The target was the bacterial peptide methionine sulfoxide reductase MsrA.

Target sequence: MAQKELIVGGGCFWCTEAVFELLRGVSDVESGYANGDVPNPDYRMICGGDTGYAEVIRITYDDEIIDLDTLFDVFFATHNPTTLNRQGADEGTQYRSCICYEDEGTLKAAKRAIERAQADYNDPIVTTLEPLRNYYPAEDYHQDYYRQNPMQGYCNAVIPPKIVKLIEKFSDKVT

Starting nanobody (VHH) sequence: DVQLVESGGGLVQPGGSLRLSCAASESIFSYSFMAWYRQGPGEQRELVAVIYSDEPLYYADSVKGRFTISRDNAKNMVYLLMSNLRPEDTAVYYCNRLGYRPWGQGTQVTVSS

Here is the predicted structure of the unmutated complex.
Amino acid sequence: MAQKELIVGGGCFWCTEAVFELLRGVSDVESGYANGDVPNPDYRMICGGDTGYAEVIRITYDDEIIDLDTLFDVFFATHNPTTLNRQGADEGTQYRSCICYEDEGTLKAAKRAIERAQADYNDPIVTTLEPLRNYYPAEDYHQDYYRQNPMQGYCNAVIPPKIVKLIEKFSDKVT
Amino acid sequence: DVQLVESGGGLVQPGGSLRLSCAASESIFSYSFMAWYRQGPGEQRELVAVIYSDEPLYYADSVKGRFTISRDNAKNMVYLLMSNLRPEDTAVYYCNRLGYRPWGQGTQVTVSS
């Protein structure tokens, strides 16, 4: 029992990637597109907002080191799951809060995680729980984007507050 | 890739002080999160302190009140001022961008009477 995968969307995948790549027990974080209506999407197509794809990350983790409940707790703590089809200034269905599941166990864990997280939010959590239909990796230049572009204006404005929250709430899980 | 070289370790008596230095091969201005880690004998590497911009963000409970992280972007340096050292602070200390690899060789701190 070593490696498991989880696919989640929490807005711009640069942001979600930057958070999850800091977790002990996570060996890979890949930015991608999930659950859309056209084959072989690229970033330009996704930015149009009419393809059904969510910007997501595919997390590869060792469930002997970090468990699914912790991954979900980090997920809900480091983005706003209460704004339908929006994350901050990023508006569109591609930026929706979502969990793309492949089995009943993940779906049940996600439901429990929403129940735990709701106490932290005055507005209802609107995260979609979606069966995974398709997944495509994003272009190579999107991968590890924050590490490679830490002074890019959007990244520098949006990502550091999420990392601060990760450290404040989950310092024992940060590598 | 920036190269980070740790120095300033050594043998010190309990209650003593040391200042660790981390010299970067290029500008670290753009690296908002810099961190110190340590790894004691037979232990996993642990996060000791994080600095965000010019402000300390995090200290491990075991070092709060005794250690101070700082940085000097003009000199491309990150520092860890360690005071009131204890035997359990004995470790190899590493500097890095938060969550990044590869690791440098580190600097050994040994607290022993």
């Amino acid at each position: 029992m070593a490696q498991k995968e989880l696919i989640v969307g929490g807005g711009c995948f640069w942001c979600t990637e930057a958070v999850f790549e800091l977790l002990r027990g996570v060996s890979d974080v890949e930015s991608g597109y999930a659950n859309g209506d056209v084959p072989n999407p690229d970033y330009r197509m996704i930015c149009g907002g009419d393809t059904g794809y969510a910007e997501v990350i595919r997390i590869t983790y060792d469930d002997e080191i970090i468990d699914l409940d912790t991954l979900f707790d980090v997920f809900f703590a480091t983005h706003n799951p209460t704004t339908l089809n929006r994350q901050g200034a990023d508006e569109g269905t591609q930026y929706r809060s979502c969990i793309c599941y492949e089995d009943e166990g993940t779906l049940k864990a996600a439901k429990r995680a929403i129940e735990r997280a709701q106490a932290d939010y005055n507005d209802p959590i609107v995260t979609t729980l979606e069966p995974l239909r398709n997944y495509y990796p994003a272009e190579d230049y999107h991968q590890d984007y924050y590490r490679q572009n830490p002074m890019q204006g959007y990244c520098n404005a949006v990502i550091p507050p999420k990392i601060v929250k990760l450290i404040e709430k989950f310092s024992d899980k940060v590598t | 890739d920036v190269q980070l070289v740790e120095s300033g370790g050594g043998l010190v008596q309990p209650g003593g002080s040391l200042r660790l230095s981390c010299a970067a091969s290029e500008s670290i201005f753009s690296y908002s999160f810099m961190a110190w880690y340590r790894q004691g004998p037979g232990e996993q590497r642990e996060l000791v302190a994080v600095i965000y911009s010019d402000e300390p963000l995090y200290y491990a409970d075991s070092v709060k009140g005794r250690f101070t992280i700082s940085r000097d972007n003009a000199k491309n340096m990150v520092y860890l001022l360690m005071s009131n050292l204890r035997p359990e602070d004995t470790a190899v200390y590493y500097c890095n961008r938060l969550g990044y690899r590869p690791w440098g060789q580190g600097t050994q701190v040994t607290v022993s009477s």

All structures here were predicted, and every verdict on binding was computed from them rather than measured.

The first step made two CDR1 changes, S30V and F33L (numbered sequentially along the chain). The binder's Ser30 had rested on target Met151, and its Phe33 on the helical target residues Pro160, Ile163, Val164 and Ile167. The pair was predicted to weaken binding greatly. Val30 only grazed target Pro150 and Met151, while Leu33 fell short of Val164 and Ile167, probably leaving this hydrophobic surface less well covered.

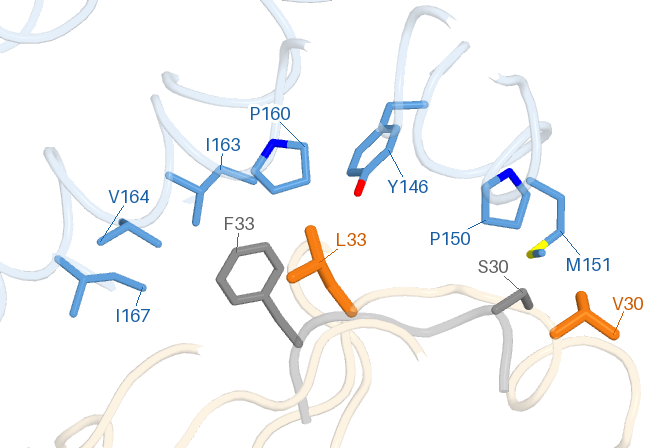
S30V and F33L, with old side chains in gray, new ones in orange, and target residues including Met151, Pro160 and Ile167 in blue. Each close-up shows one of several predicted models, with close polar atoms joined by dashes; only those that persist from model to model count as bonds in the text.

S30N and F33M replaced the same residues, facing target Met151 and the helix, and were expected to hurt. Asn30 merely brushed target Pro150, and Met33 reached only Pro160 and Ile163. A flexible chain may have covered the helix less well than a ring, though the two changes were not separated.

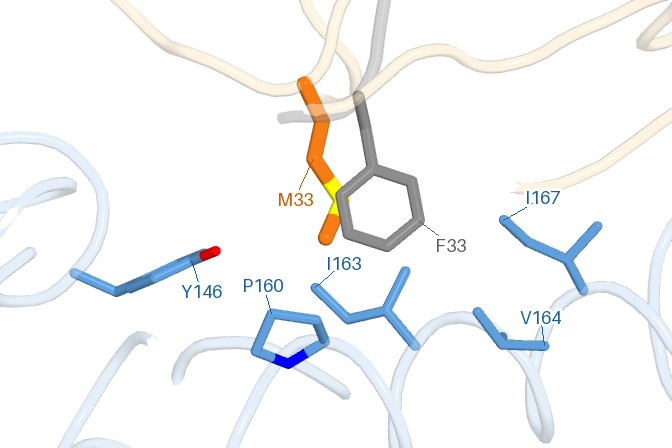
F33M beside target Pro160, Ile163, Val164 and Ile167.

Y52F removed the hydroxyl from a CDR2 tyrosine lying against target Pro160 and Val164. It was predicted to be tolerated, without a gain, and was not kept. Phe52 held Pro160 alone, suggesting that the ring mattered more than the hydroxyl.

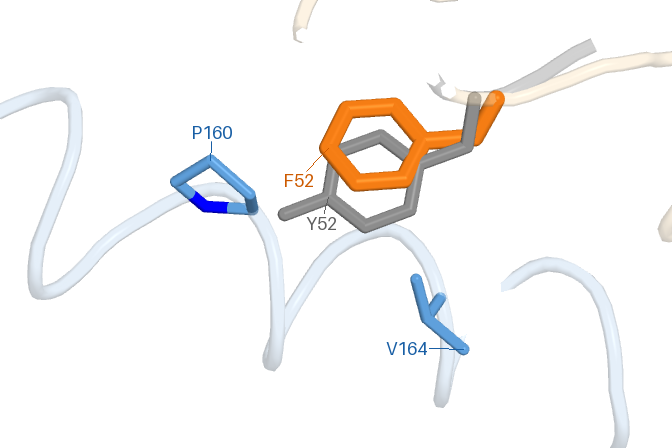
Y52F beside target Pro160 and Val164.

In CDR3, G99R gave a long, charged side chain to a glycine that had skimmed target Leu22 and Thr175. The predicted loss was large. The binder could not be placed reliably, perhaps because arginine needed more room than the site offered.

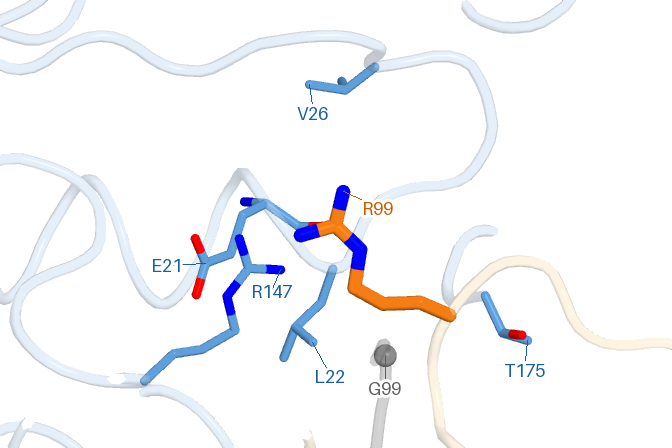
G99R near target Leu22, Arg147 and Thr175.

V50Y and Y52S altered CDR2, where Val50 had lightly touched target Ile167 and Tyr52 had covered target Pro160 and Val164. This variant was predicted to bind much more weakly. Its position on the target was uncertain, and either crowding at 50 or the missing ring at 52 could have been responsible.

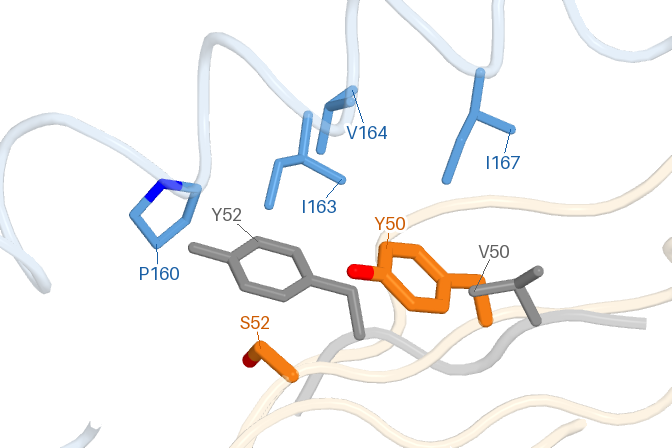
V50Y and Y52S near target Pro160, Val164 and Ile167.

Y58W enlarged a CDR2 ring that had leaned on target Ile167 and Ser171. Predicted binding stayed about level, and the starting design remained the running best. Trp58 kept both partners and added target Glu168, and other contacts formed elsewhere, but the binder's Phe33 lost target Val164 and Ile167. The gains and losses may have cancelled.

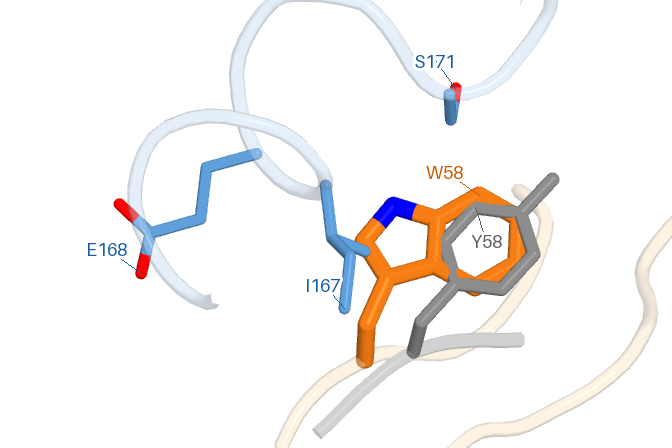
Y58W beside target Ile167, Glu168 and Ser171.

The next step made F33L alone, replacing the ring that spanned target Pro160, Ile163, Val164 and Ile167. It was predicted to be severely damaging. No dependable binding arrangement emerged, which suggested that hydrophobicity was not enough here and the breadth of phenylalanine counted.

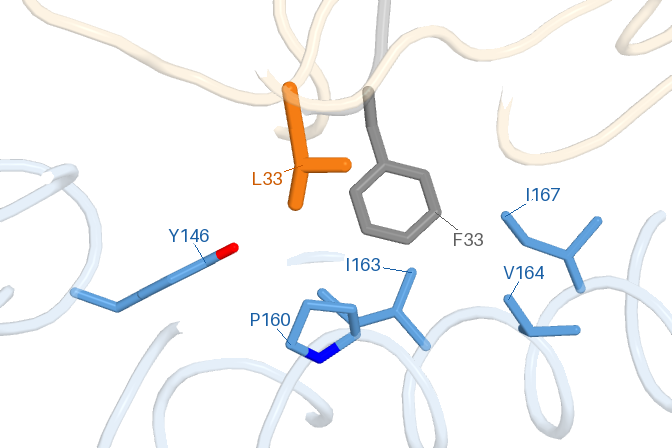
F33L facing target Pro160, Ile163, Val164 and Ile167.

L98A and G99N came together in CDR3. Leu98 had nestled against target Leu22 and Ile167, with Gly99 just reaching target Leu22 and Thr175. A large predicted loss followed, and the model settled on no clear placement. Alanine may have left a hydrophobic gap, or asparagine may have fitted poorly where glycine had been.

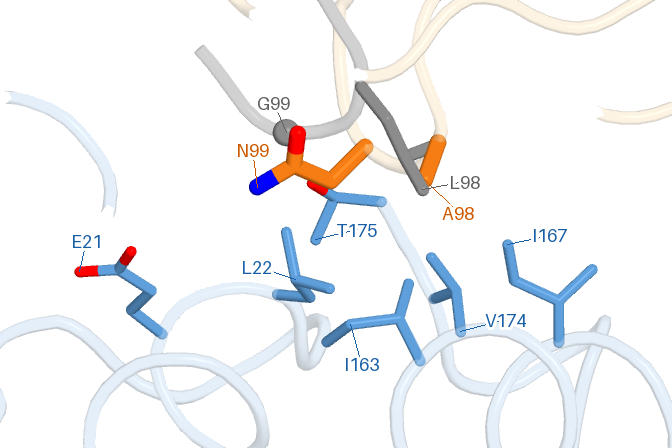
L98A and G99N near target Leu22, Ile167 and Thr175.

S30G and L98R changed the serine beside target Met151 and the leucine against target Leu22 and Ile167. They were expected to hurt badly. The new contacts could not be trusted, but putting a charge among nonpolar side chains was a plausible cost.

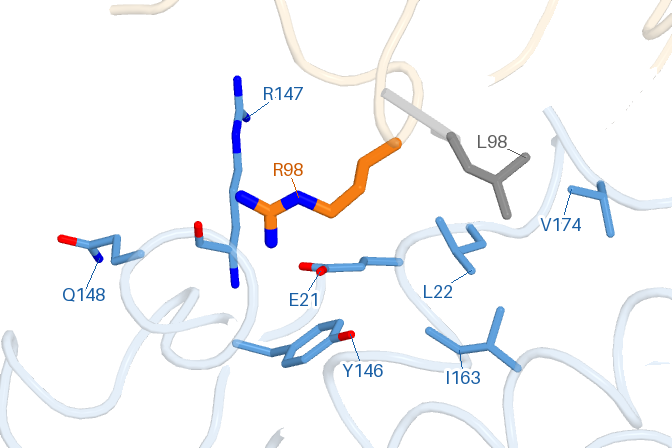
L98R, laid onto the earlier design's pose, near target Leu22, Ile163 and Val174.

S30L was then paired with G99S, at positions that had met target Met151 and, faintly, Leu22 and Thr175. The combination was predicted to weaken binding. Ser99 contacted target Arg147 and made a backbone hydrogen bond with it, but Leu30 only skimmed target Pro150, and the binder's Leu98 came away from Leu22. The new bond apparently did not repay those losses.

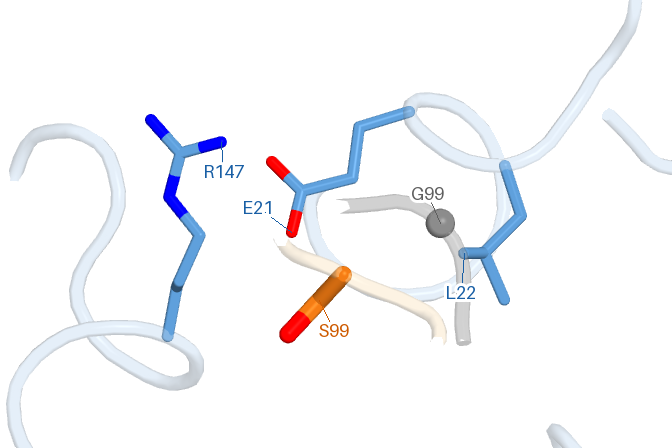
G99S near target Glu21, Leu22 and Arg147, with the old binder laid onto the new pose.

Y52F and L98R altered the ring on target Pro160 and Val164 and the leucine on target Leu22 and Ile167. Predicted binding was far weaker, with no reliable structure for the complex. Since Y52F alone had been tolerated, arginine in the hydrophobic site at 98 was the likely cause.

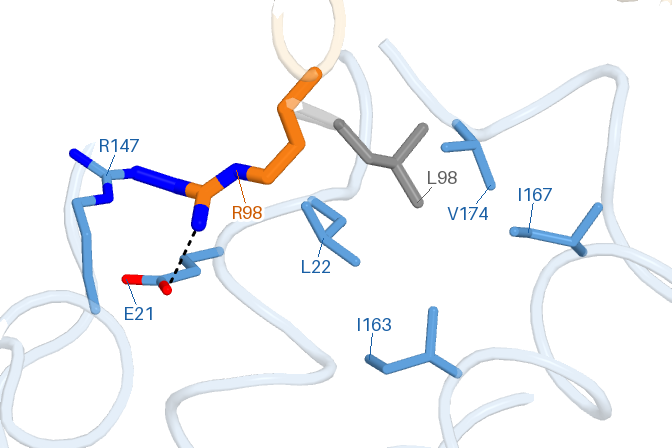
L98R among target Leu22, Ile163, Ile167 and Val174.

Y52F and Y58F took the hydroxyls off two CDR2 tyrosines, one on target Pro160 and Val164, the other on Ile167 and Ser171. The variant was predicted to bind more tightly and became the running best. Phe52 retained Pro160 and Phe58 retained both partners, so no added contact explained the gain. With Y52F neutral alone, the benefit probably came from Y58F or the pairing, perhaps because a less polar ring suited Ile167.

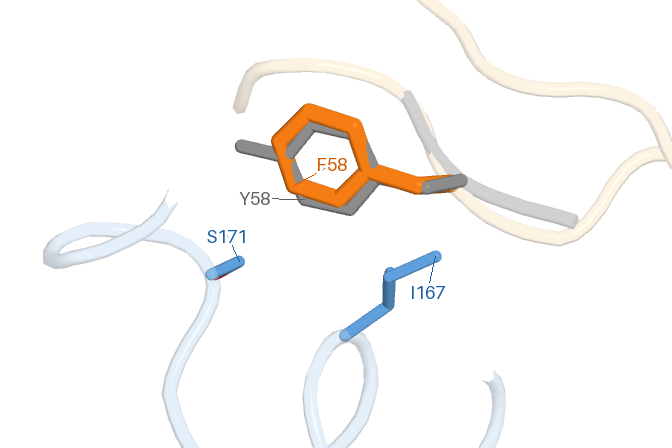
Y58F beside target Ile167 and Ser171.

On that background, L98F and Y100R replaced the CDR3 leucine by target Leu22 and Ile167 and the tyrosine that lay along target Arg147 and hydrogen-bonded to its backbone. Together they were predicted to be highly damaging. The binder's placement became uncertain. Phenylalanine might have been too bulky, or Arg100 might have been repelled by Arg147.

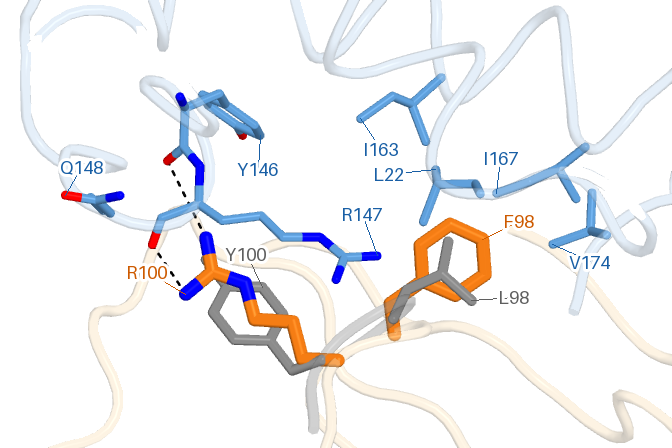
L98F and Y100R near target Leu22, Arg147 and Ile167.

S32W put a large ring at a CDR1 position with no consistent target contact. It was expected to help and was carried forward. Trp32 only brushed target Pro150, while the binder's Tyr31 gained contact with that proline and lost target Asn156. The benefit may have been partly indirect, through the way CDR1 sat against this target loop.

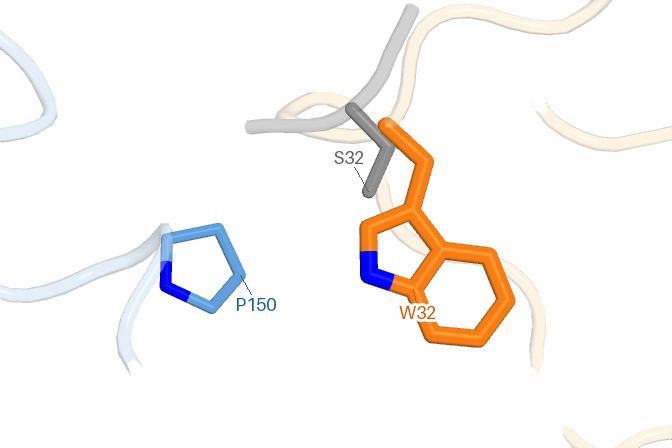
S32W beside target Pro150.

L57F and L98G replaced two binder leucines. In the running best, Leu57 of CDR2 scarcely reached target Val164, whereas Leu98 pressed against target Leu22, Ile167 and Val174. The step brought a large predicted loss and left no trustworthy placement. Removing the side chain at 98 plausibly emptied a hydrophobic site, although L57F could have contributed.

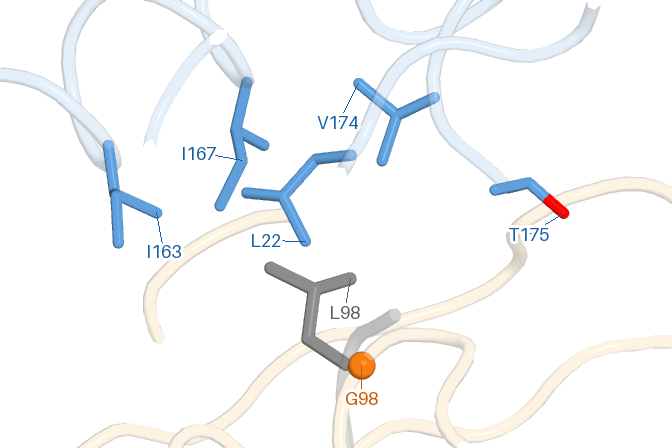
L98G, laid onto the earlier design's pose, near target Leu22, Ile167 and Val174.

F33L and F58Y changed the ring lying across the target helix and the ring on target Ile167 and Ser171. They were predicted to weaken binding sharply. Leu33 held only target Ile163, and Tyr58 only Ile167. The thinner coverage fitted the earlier result for F33L alone, leaving the share of F58Y unclear.

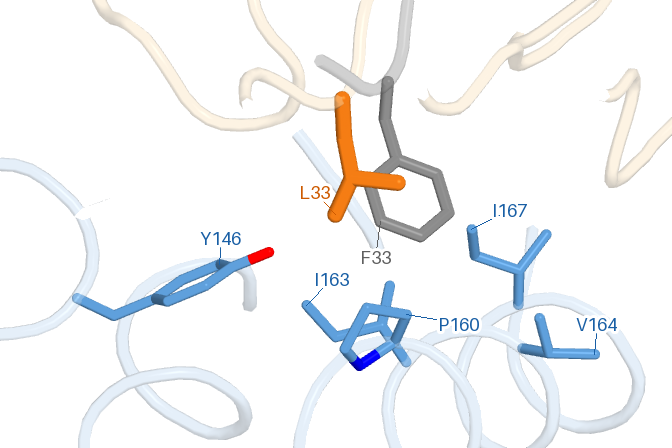
F33L against target Pro160, Ile163, Val164 and Ile167.

S53N and P56Y altered two CDR2 residues, neither in steady contact with the target. The pair was predicted to be advantageous, and both joined the running best. Asn53 still had no regular partner, but Tyr56 lay against target Val164 and Glu168 and hydrogen-bonded to the latter. The binder's Arg97 also regained a bond to the backbone of target Arg147. Tyrosine's reach along the helix was a likely reason, though neither change was tried alone.

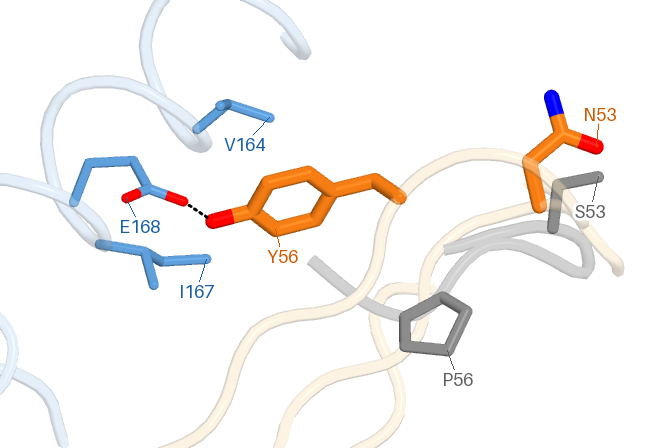
S53N and P56Y with target Val164, Ile167 and Glu168, the old binder laid onto the new pose.

F52E and F58Y replaced the phenylalanine on target Pro160 and the one on target Ile167 and Ser171. This design was predicted to bind far more weakly. Tyr58 added a hydrogen bond to Ser171, but Glu52 hardly reached Pro160, and the binder's Arg97 lost its bond to target Arg147. A carboxylate was probably a poor substitute for a ring against proline.

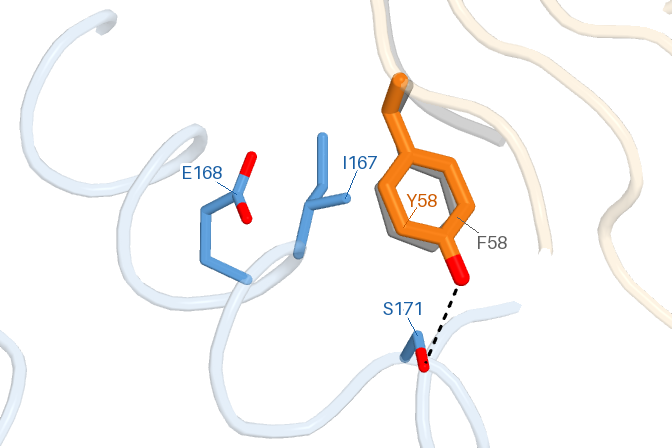
F58Y beside target Ile167, Glu168 and Ser171.

The best design overall carried S32W, Y52F, S53N, P56Y and Y58F. It was predicted to bind much more tightly than the start, with a confidently modelled interface.

Final sequence: DVQLVESGGGLVQPGGSLRLSCAASESIFSYWFMAWYRQGPGEQRELVAVIFNDEYLFYADSVKGRFTISRDNAKNMVYLLMSNLRPEDTAVYYCNRLGYRPWGQGTQVTVSS

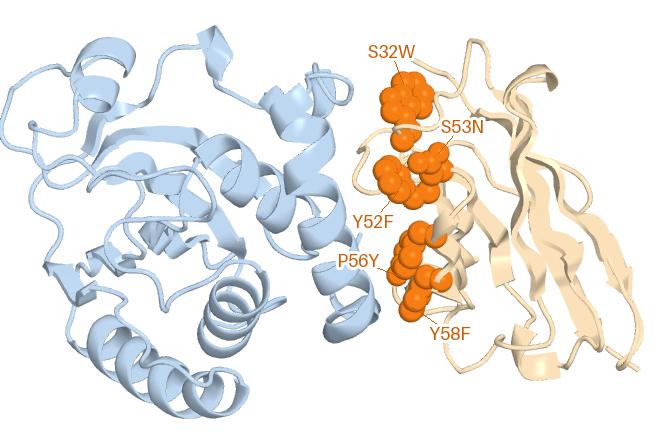
The final complex, with the target in pale blue, the binder in pale orange and side chains that differ from the start as orange spheres.

The predictions favored aromatic cover for the target helix from Pro160 to Ser171. On the binder, that meant Phe33 across its hydrophobic face, Phe52 on Pro160, Phe58 on Ile167 and Ser171, and Tyr56 on Val164 with a hydrogen bond to Glu168. The binder's Tyr31 and Trp32 added rings against the target loop at Pro150.

In CDR3, the favored residues were leucine at 98, against target Leu22, Ile167 and Val174, and glycine at 99, whose backbone bonded to target Arg147 and Thr175. The binder's Arg97 also bonded to Arg147, and its framework residues Tyr37, Gln44, Arg45 and Leu47 met target Thr175, Arg24 and Val174, though none of these was varied.

The predictions went against variants with leucine or methionine at 33, a small polar or acidic residue at 52, or any tested replacement at 30, 98 or 99, although many of these came only in pairs. Overall, they favored keeping the hydrophobic contacts intact and adding rings at their edges, and an extra hydrogen bond did not make up for lost packing.